# Designing an antibody Fv against a HicB-like antitoxin

The target is a HicB-like antitoxin domain-containing protein from the Terrabacteria group.

Target sequence: MKTNSQLKHQSLEYYLSLKYPMSIYPEEDGGYTVIIPDLPGCMSQGDNLEEAIENINEARELWIETVYCSGKKQIPLPSKLISIINS

Starting Fv, numbered sequentially along each chain: VH: EVQLVESGAEVKKPGSSVKVSCKASGYTFTSYNIHWVRQAPGQGLEWMGGIVPLTGRAYYAQKFQGRVTITADESTSTAYMELSSLRSEDTAVYYCARLPFPDVDGDDVWGQGTTVTVSS VL: QSALTQPASVSGSLGQSVTISCTGTSSDPLALLYLSWYQQHPGKAPNLMIYETTRASGVSNRFSGSKSGNTASLTISGLQAEDEADYYCSSLNSKYRIVFGGGTKLTVL

Predicted starting complex, target first:
């Protein structure tokens, strides 16, 4: 619906509200690693799942804020919706 | 010209706090994160934390969580790092830096370093 | 993965090549994320040499970076006296934090 130039004018709050798929990996030591594949380098870890989810949400917000405030790159939209449409 | 200029050297007693300033010039202050990296005598580089200047979101290495506070003042283009409950092992050179971050242009900029000496 | 392991020291003769390694703790595809190399001369601030595999502005093509699995390498060819310095790798780790390796002192013989 929106063009690329209109997407560049979306608010920080808009991007922070987006729902990204997560990959969760239980570790042998009982902890969890979580990544957000759509946001390169956005990952975290926790001793239990609740902690891991809190940590990945902090990492996601930091990633989005850093990239948004730089103004140099477009923040990727969640790929899950695009994949479903194209299948 | 892009510059980061830090405040002068400090001599502190154990248990006190230190606040180092980092004034940026020559670029849009709010477009780049500021990082704090320290180096004890004869030791390696140790990342302490960073800040998103436009939003004020600070983030910290786990080792320093609870002892360090990083802030930014957009109106003066200045970042600050305050380390509390100082110990002798906090004696180090403290750098502010603009470092490569994912999906942001990759040139670095470093302050000249601030020597903080903690002795009784 | 939280630690980056570097040899404490390496040496090489003028005109030769040396390689400095930086090893993470895991071989997963996210190991050594955004891996960078810094050079530091005594009494000076660090200076970025390599971001991923790209040389920073003004860095000689004698410096090159590579990564395979959970090991990254900085190669310096045609060693010169001014290459004698400390070298640090860094990467992005868990919770979106930066970590530095312990550093490698390069001695030019």
């Amino acid at each position: 619906m929106k063009t690329n130039s209109q997407l560049k004018h979306q608010s920080l709050e808009y991007y922070l509200s987006l729902k990204y798929p997560m990959s969760i990996y239980p570790e042998e030591d009982g902890g969890y690693t979580v990544i957000i594949p759509d946001l390169p380098g956005c990952m975290s870890q926790g001793d239990n799942l609740e902690e891991a989810i809190e940590n990945i949400n902090e990492a996601r917000e930091l990633w989005i804020e850093t990239v948004y405030c730089s103004g140099k790159k477009q923040i990727p939209l969640p790929s899950k919706l695009i994949s479903i449409i194209n299948s | 010209e892009v510059q980061l200029v830090e405040s002068g050297a400090e001599v502190k007693k154990p248990g006190s706090s230190v606040k180092v300033s980092c004034k940026a010039s020559g670029y849009t202050f709010t477009s780049y994160n500021i990082h704090w990296v320290r180096q004890a005598p004869g030791q390696g580089l140790e990342w302490m934390g960073g800040i998103v200047p436009l939003t004020g979101r600070a983030y910290y290495a786990q080792k320093f969580q609870g002892r360090v506070t990083i802030t930014a003042d957009e109106s003066t283009s200045t970042a600050y790092m305050e380390l509390s409950s100082l110990r002798s092992e906090d004696t180090a050179v403290y750098y502010c830096a603009r470092l490569p971050f994912p999906d942001v242009d990759g040139d670095d900029v470093w302050g000249q370093g601030t020597t903080v000496t903690v002795s009784s | 993965q939280s630690a980056l392991t570097q040899p404490a020291s390496v040496s090489g003769s003028l005109g030769q090549s040396v390689t400095i390694s930086c090893t993470g703790t895991s071989s997963d595809p996210l190991a050594l994320l955004y891996l960078s190399w810094y050079q530091q001369h005594p009494g000076k601030a660090p200076n970025l040499m390599i971001y991923e595999t790209t040389r920073a502005s003004g860095v000689s093509n004698r410096f090159s970076g590579s990564k395979s699995g959970n090991t990254a390498s900085l190669t310096i060819s045609g060693l010169q006296a001014e290459d004698e310095a400390d070298y640090y790798c860094s990467s992005l780790n868990s919770k979106y934090r930066i970590v530095f390796g312990g550093g490698t002192k390069l001695t030019v013989l």

All structures here are computed, so every statement about binding is a prediction drawn from a modelled interface rather than a measurement.

## The VH loops and CDR-L3

The starting Fv is our first template. Against the target, the VH S31G + VH N33L + VL Y96R form is predicted to perform worse than the template. VL Tyr96 lies against target Gly41, Cys42, Ala59, Leu62 and Trp63, and hydrogen-bonds to Trp63. Arginine gains a salt bridge to target Glu58 but leaves Gly41, Cys42 and Trp63. VH Leu33 replaces a hydrogen bond to target Thr66 with packing, while VH Gly31 stays peripheral. A charge may suit the largely nonpolar site around VL position 96 poorly, but the mutations cannot be judged separately.

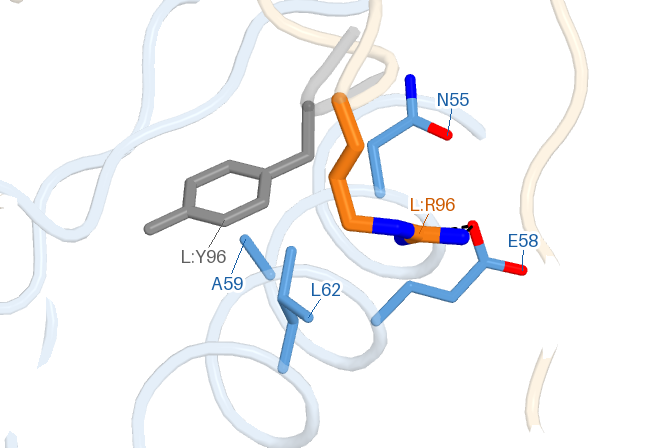
VL Y96R near target Glu58, Ala59 and Leu62, with the old binder laid onto the new pose (old side chain gray, new orange, target residues blue). In every panel, a dashed line is a polar contact in that particular model; the description keeps to bonds found in a majority of the models.

Against the template, the VL S94H variant ties on predicted affinity. Serine rests against target Ser44 and Gln45, whereas histidine keeps only Gln45. A salt bridge appears between VH Asp103 and target Lys73, with no net benefit. The template stays.

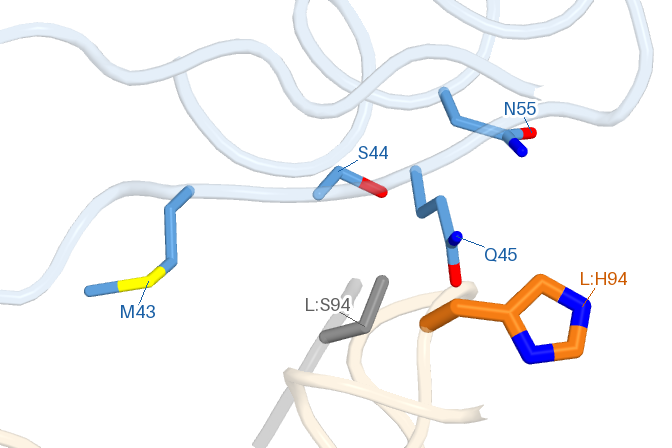
VL S94H beside target Met43, Ser44 and Gln45.

Per the model, VH S31Y + VH F101W + VH D103I probably lowers affinity for the target. VH Tyr31 only grazes the surface, and VH Trp101 meets target Thr66 as phenylalanine does. VH Ile103 settles against target Trp63, Val67 and Lys73, which aspartate hardly reaches. The contacts do not explain the loss.

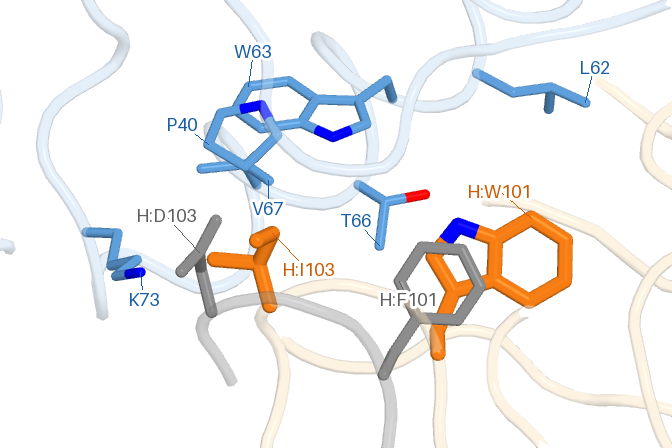
VH D103I + VH F101W with target Trp63, Thr66, Val67 and Lys73.

## CDR-H2, CDR-H1 and the target helix

Under VH R57N, the interface with the target is expected to become weaker. VH Arg57 lies along target Glu61, Leu62 and Glu65, forming salt bridges with the glutamates. The shorter, neutral asparagine offers only a hydrogen bond to Glu65, so lost charge pairing is the likely cost.

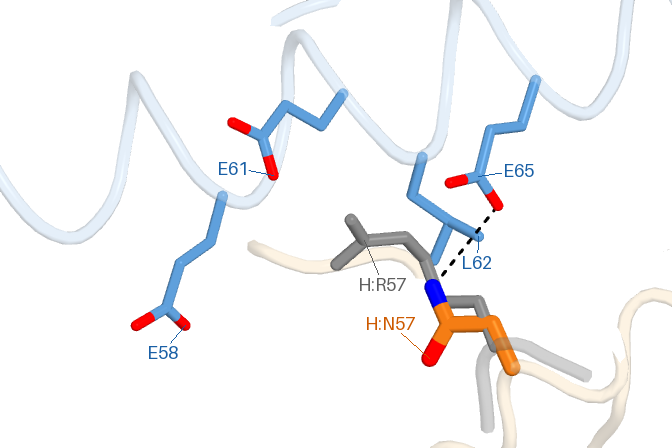
VH R57N facing target Glu61, Leu62 and Glu65.

The VH R57W form is predicted to perform far worse against the target than the template. No reliable bound structure emerges, so its contacts are unknown. Tryptophan cannot supply arginine's charge, and its bulk may also fit poorly on this acidic stretch of helix.

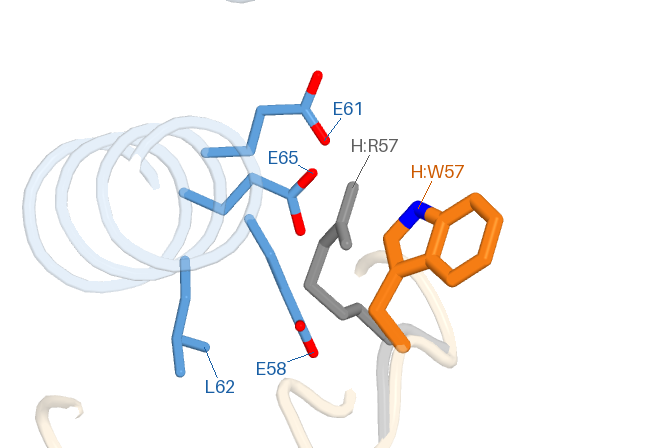
VH R57W laid onto the earlier design's pose, near target Glu61, Leu62 and Glu65.

Against the template, the VH T30F + VH N33K + VL L92S variant loses heavily on predicted affinity. In the template, VH Thr30 brushes target Cys69, VH Asn33 hydrogen-bonds to target Thr66, and VL Leu92 rests on target Gly41. The variant cannot be placed with confidence, and we cannot tell which mutation is responsible.

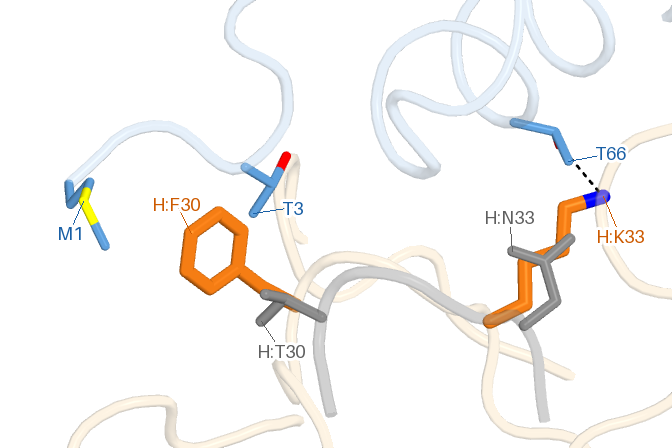
VH N33K + VH T30F with target Met1, Thr3 and Thr66.

Per the model, VH L54I probably lowers affinity. Both isomers contact target Cys69, although VL Tyr96 loses touch with target Ala59. Isoleucine branches closer to the backbone and may shift the fit, but the local contacts offer no clear explanation.

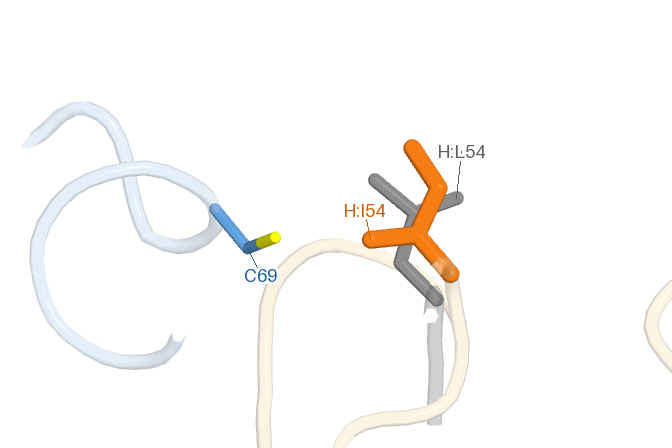
VH L54I beside target Cys69.

## The target strand and the helix face

Under VL S94R, the interface is expected to become stronger. Arginine keeps the packing against target Gln45, adds a backbone-to-backbone hydrogen bond with it, and forms a salt bridge with target Asp47. VH Asp103 also pairs with target Lys73, but that happens with VL S94H too, without a gain. The likelier cause is a long, positive side chain reaching the acidic loop beyond the strand. This design becomes the template.

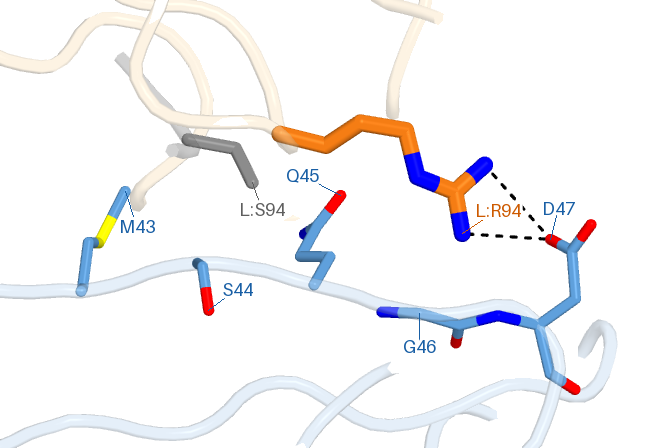
VL S94R along target Ser44, Gln45 and Asp47.

Against the target, the VH S31L form is predicted to perform on a par with the new template. Here VH Ser31 hydrogen-bonds to the backbone of target Cys69 and contacts Ser70, while leucine only skims them. Those interactions seem to contribute little, and the template is unchanged.

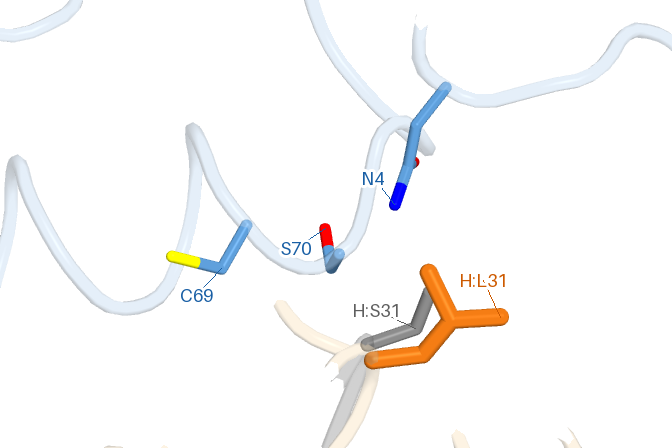
VH S31L near target Asn4, Cys69 and Ser70.

Against the template, the VH V52F + VH P102V + VL Y34H variant wins on predicted affinity. VH Val52 contacts only target Glu65, whereas phenylalanine spans Leu62, Glu65 and Thr66. VH Val102 sits against target Trp63 and Thr66, where proline makes little contact with the helix. VL His34 keeps the hydrogen bond to the backbone of target Gly41 but gives up the packing there. Broader nonpolar coverage of the helix plausibly outweighs the hydrogen bonds lost at VH Ser31 and VH Asn33, though no single mutation can take the credit. All three enter the template.

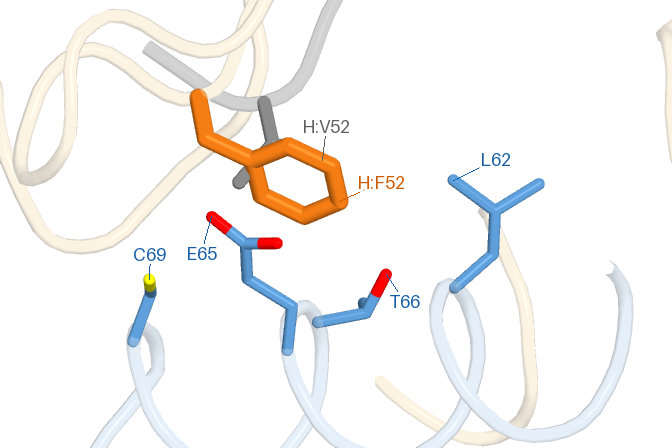
VH V52F with target Leu62, Glu65, Thr66 and Cys69.

Per the model, VH S31F probably lowers affinity for the target. Like serine in this template, phenylalanine merely brushes target Cys69 and Ser70. The ring finds no snug surface to cover, but the contacts do not show why it is unfavorable.

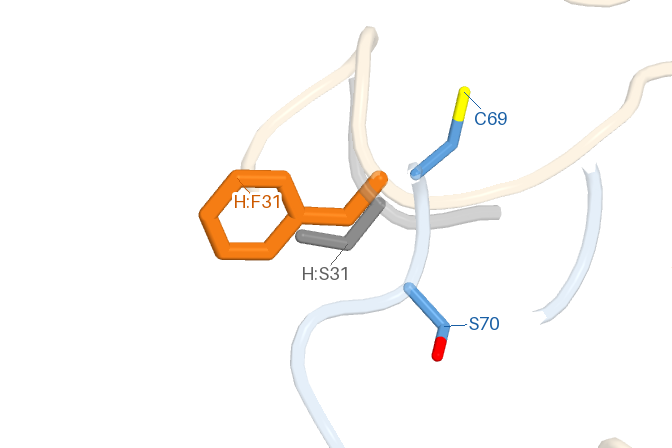
VH S31F beside target Cys69 and Ser70.

Under VH F52W, the interface is expected to become much weaker. Tryptophan retains target Leu62, Glu65 and Thr66, reaches Cys69, and adds a hydrogen bond to Thr66. These contacts do not account for the drop. The larger ring may strain the fit, a reminder that added contact need not mean better complementarity.

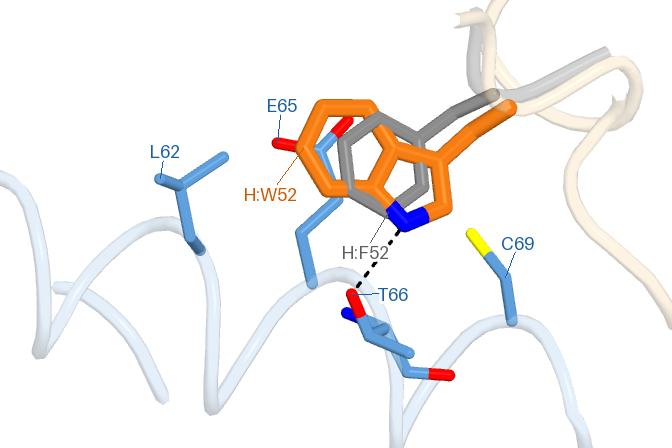
VH F52W with target Leu62, Glu65, Thr66 and Cys69.

The VH R57Y form is predicted to perform far worse than the template. Tyrosine leans on target Glu65 but cannot replace arginine's salt bridge to it, and VH Val104 loses contact with target Val67. Asparagine, tryptophan and tyrosine all remove the positive charge and all fare worse, which suggests that the charge matters here.

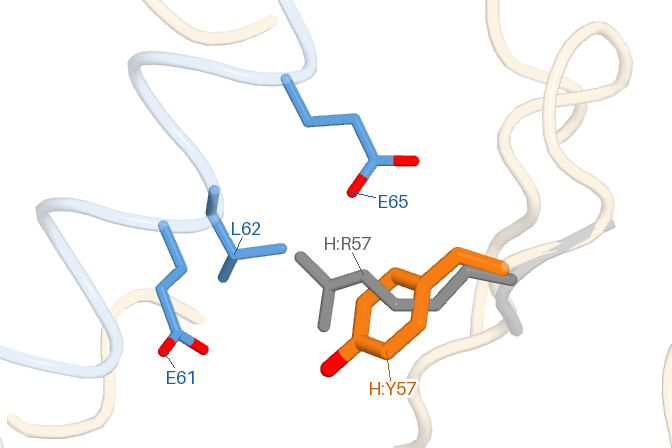
VH R57Y facing target Glu61, Leu62 and Glu65.

## Around CDR-L3 and CDR-H3

Against the template, the VL R94S variant loses by a wide margin on predicted affinity. In this template, VL Arg94 lies on target Gln45 and forms salt bridges with Asp47 and Glu51. Serine keeps only the backbone hydrogen bond to target Ser44. The reversion supports the idea that reach and charge make arginine valuable.

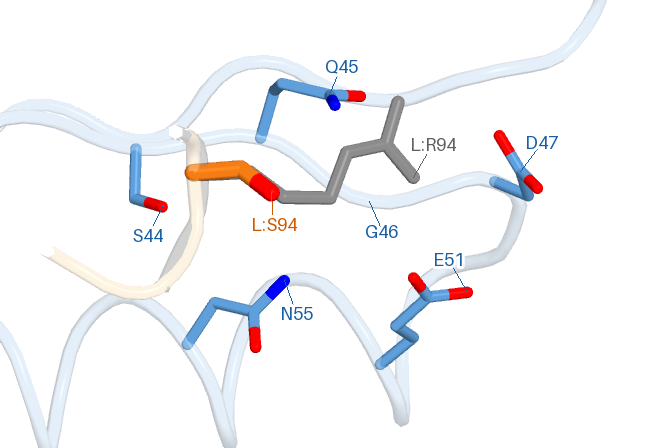
VL R94S with target Ser44, Gln45, Asp47 and Glu51.

Per the model, VH D103S probably does not alter affinity. Serine gives up the salt bridge to target Lys73, keeps the backbone hydrogen bond to it, and gains packing against target Trp63. Either the changes cancel or this salt bridge is worth little. The template keeps aspartate.

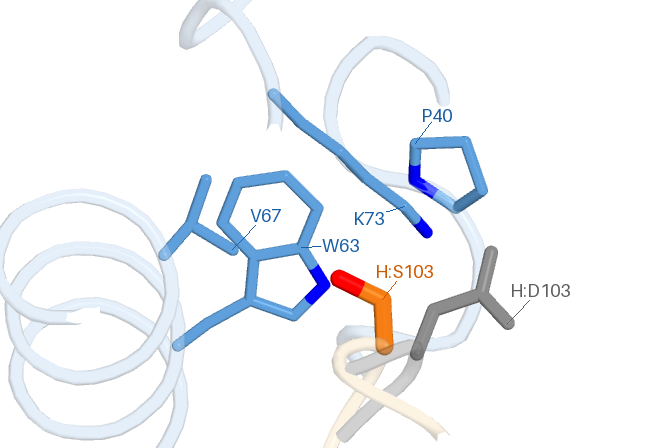
VH D103S near target Trp63, Val67 and Lys73.

Under VL Y96W, the interface is expected to become stronger. Tyrosine contacts target Ala59 and Leu62 and hydrogen-bonds to the Gly41 backbone. Tryptophan extends the packing to target Gly41, Cys42 and Trp63, and bonds to the Met43 backbone instead. Its broader ring probably fills the space between loop and helix better while still donating a hydrogen bond. VL Lys95 loses its hydrogen bond to target Asn55, apparently an affordable cost. This design becomes the template.

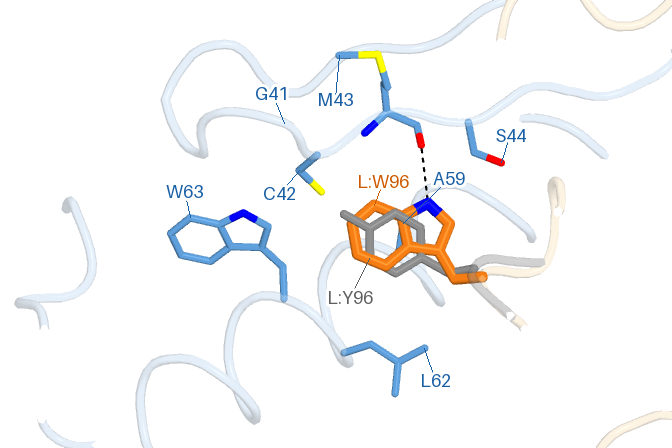
VL Y96W among target Gly41, Cys42, Met43, Ala59, Leu62 and Trp63.

Against the target, the VH F52I + VL L35V + VL W96Y form is predicted to perform far worse than the template. VH Ile52 touches target Glu65 and Cys69 but leaves Leu62 and Thr66. VL Tyr96 loses the packing against target Gly41 and Trp63, and VL position 35 has no stable target contact before or after. Poorer coverage at both aromatic sites is the likely cause, despite regained contacts such as the salt bridge from VH Arg57 to target Glu61. Each mutation's share is unknown.

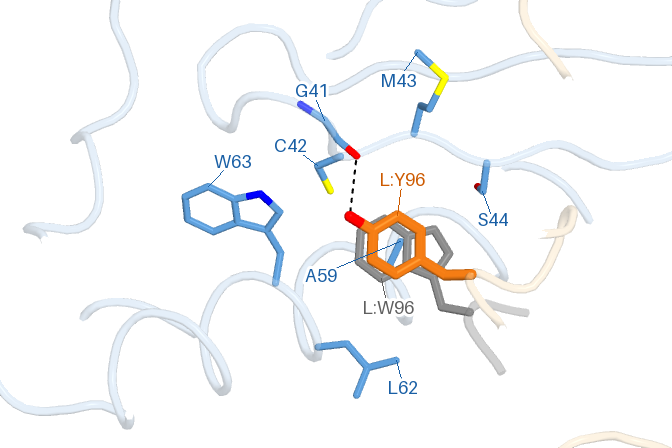
VL W96Y among target Gly41, Cys42, Met43, Ala59, Leu62 and Trp63.

## The whole interface

The best design carries VH V52F + VH P102V + VL Y34H + VL S94R + VL Y96W. It is predicted to bind far better than the starting Fv, and its interface is modelled with confidence.

Final sequence: VH: EVQLVESGAEVKKPGSSVKVSCKASGYTFTSYNIHWVRQAPGQGLEWMGGIFPLTGRAYYAQKFQGRVTITADESTSTAYMELSSLRSEDTAVYYCARLPFVDVDGDDVWGQGTTVTVSS VL: QSALTQPASVSGSLGQSVTISCTGTSSDPLALLHLSWYQQHPGKAPNLMIYETTRASGVSNRFSGSKSGNTASLTISGLQAEDEADYYCSSLNRKWRIVFGGGTKLTVL

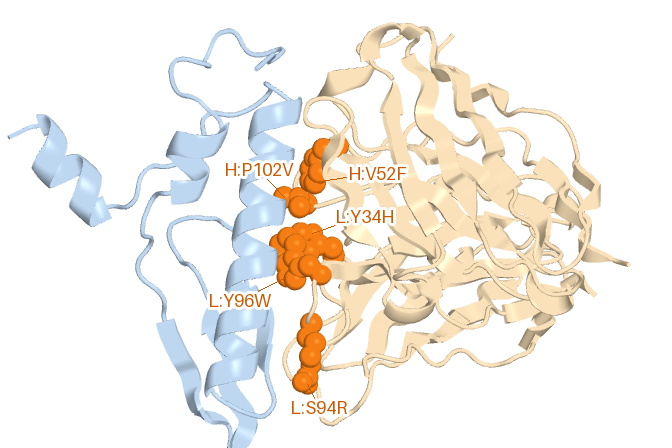
The final complex, with the target pale blue, the binder pale orange and the side chains that differ from the start as orange spheres.

The predictions favor well-fitted nonpolar side chains on the target helix around Leu62, Trp63 and Thr66. Tryptophan is preferred at VL position 96, where it spans the helix and the segment from target Gly41 to Met43. Phenylalanine is favored at VH position 52, where tryptophan is much worse. VH Val102 covers the same helix, although neither it nor VL His34 is tested alone.

Around this core, the predictions favor arginines facing acidic patches: VH Arg57 at target Glu65, and VL Arg94 at target Asp47 and Glu51. VL Arg97 pairs similarly with target Glu58 but is never varied. Beside target Cys69, VH position 54 prefers leucine to isoleucine. VH position 103 tolerates serine, and VH position 31 tolerates leucine but not phenylalanine.

To preserve predicted affinity, avoid neutral replacements for VH Arg57 and VL Arg94, a smaller ring at VL position 96, and extra bulk beyond phenylalanine at VH position 52.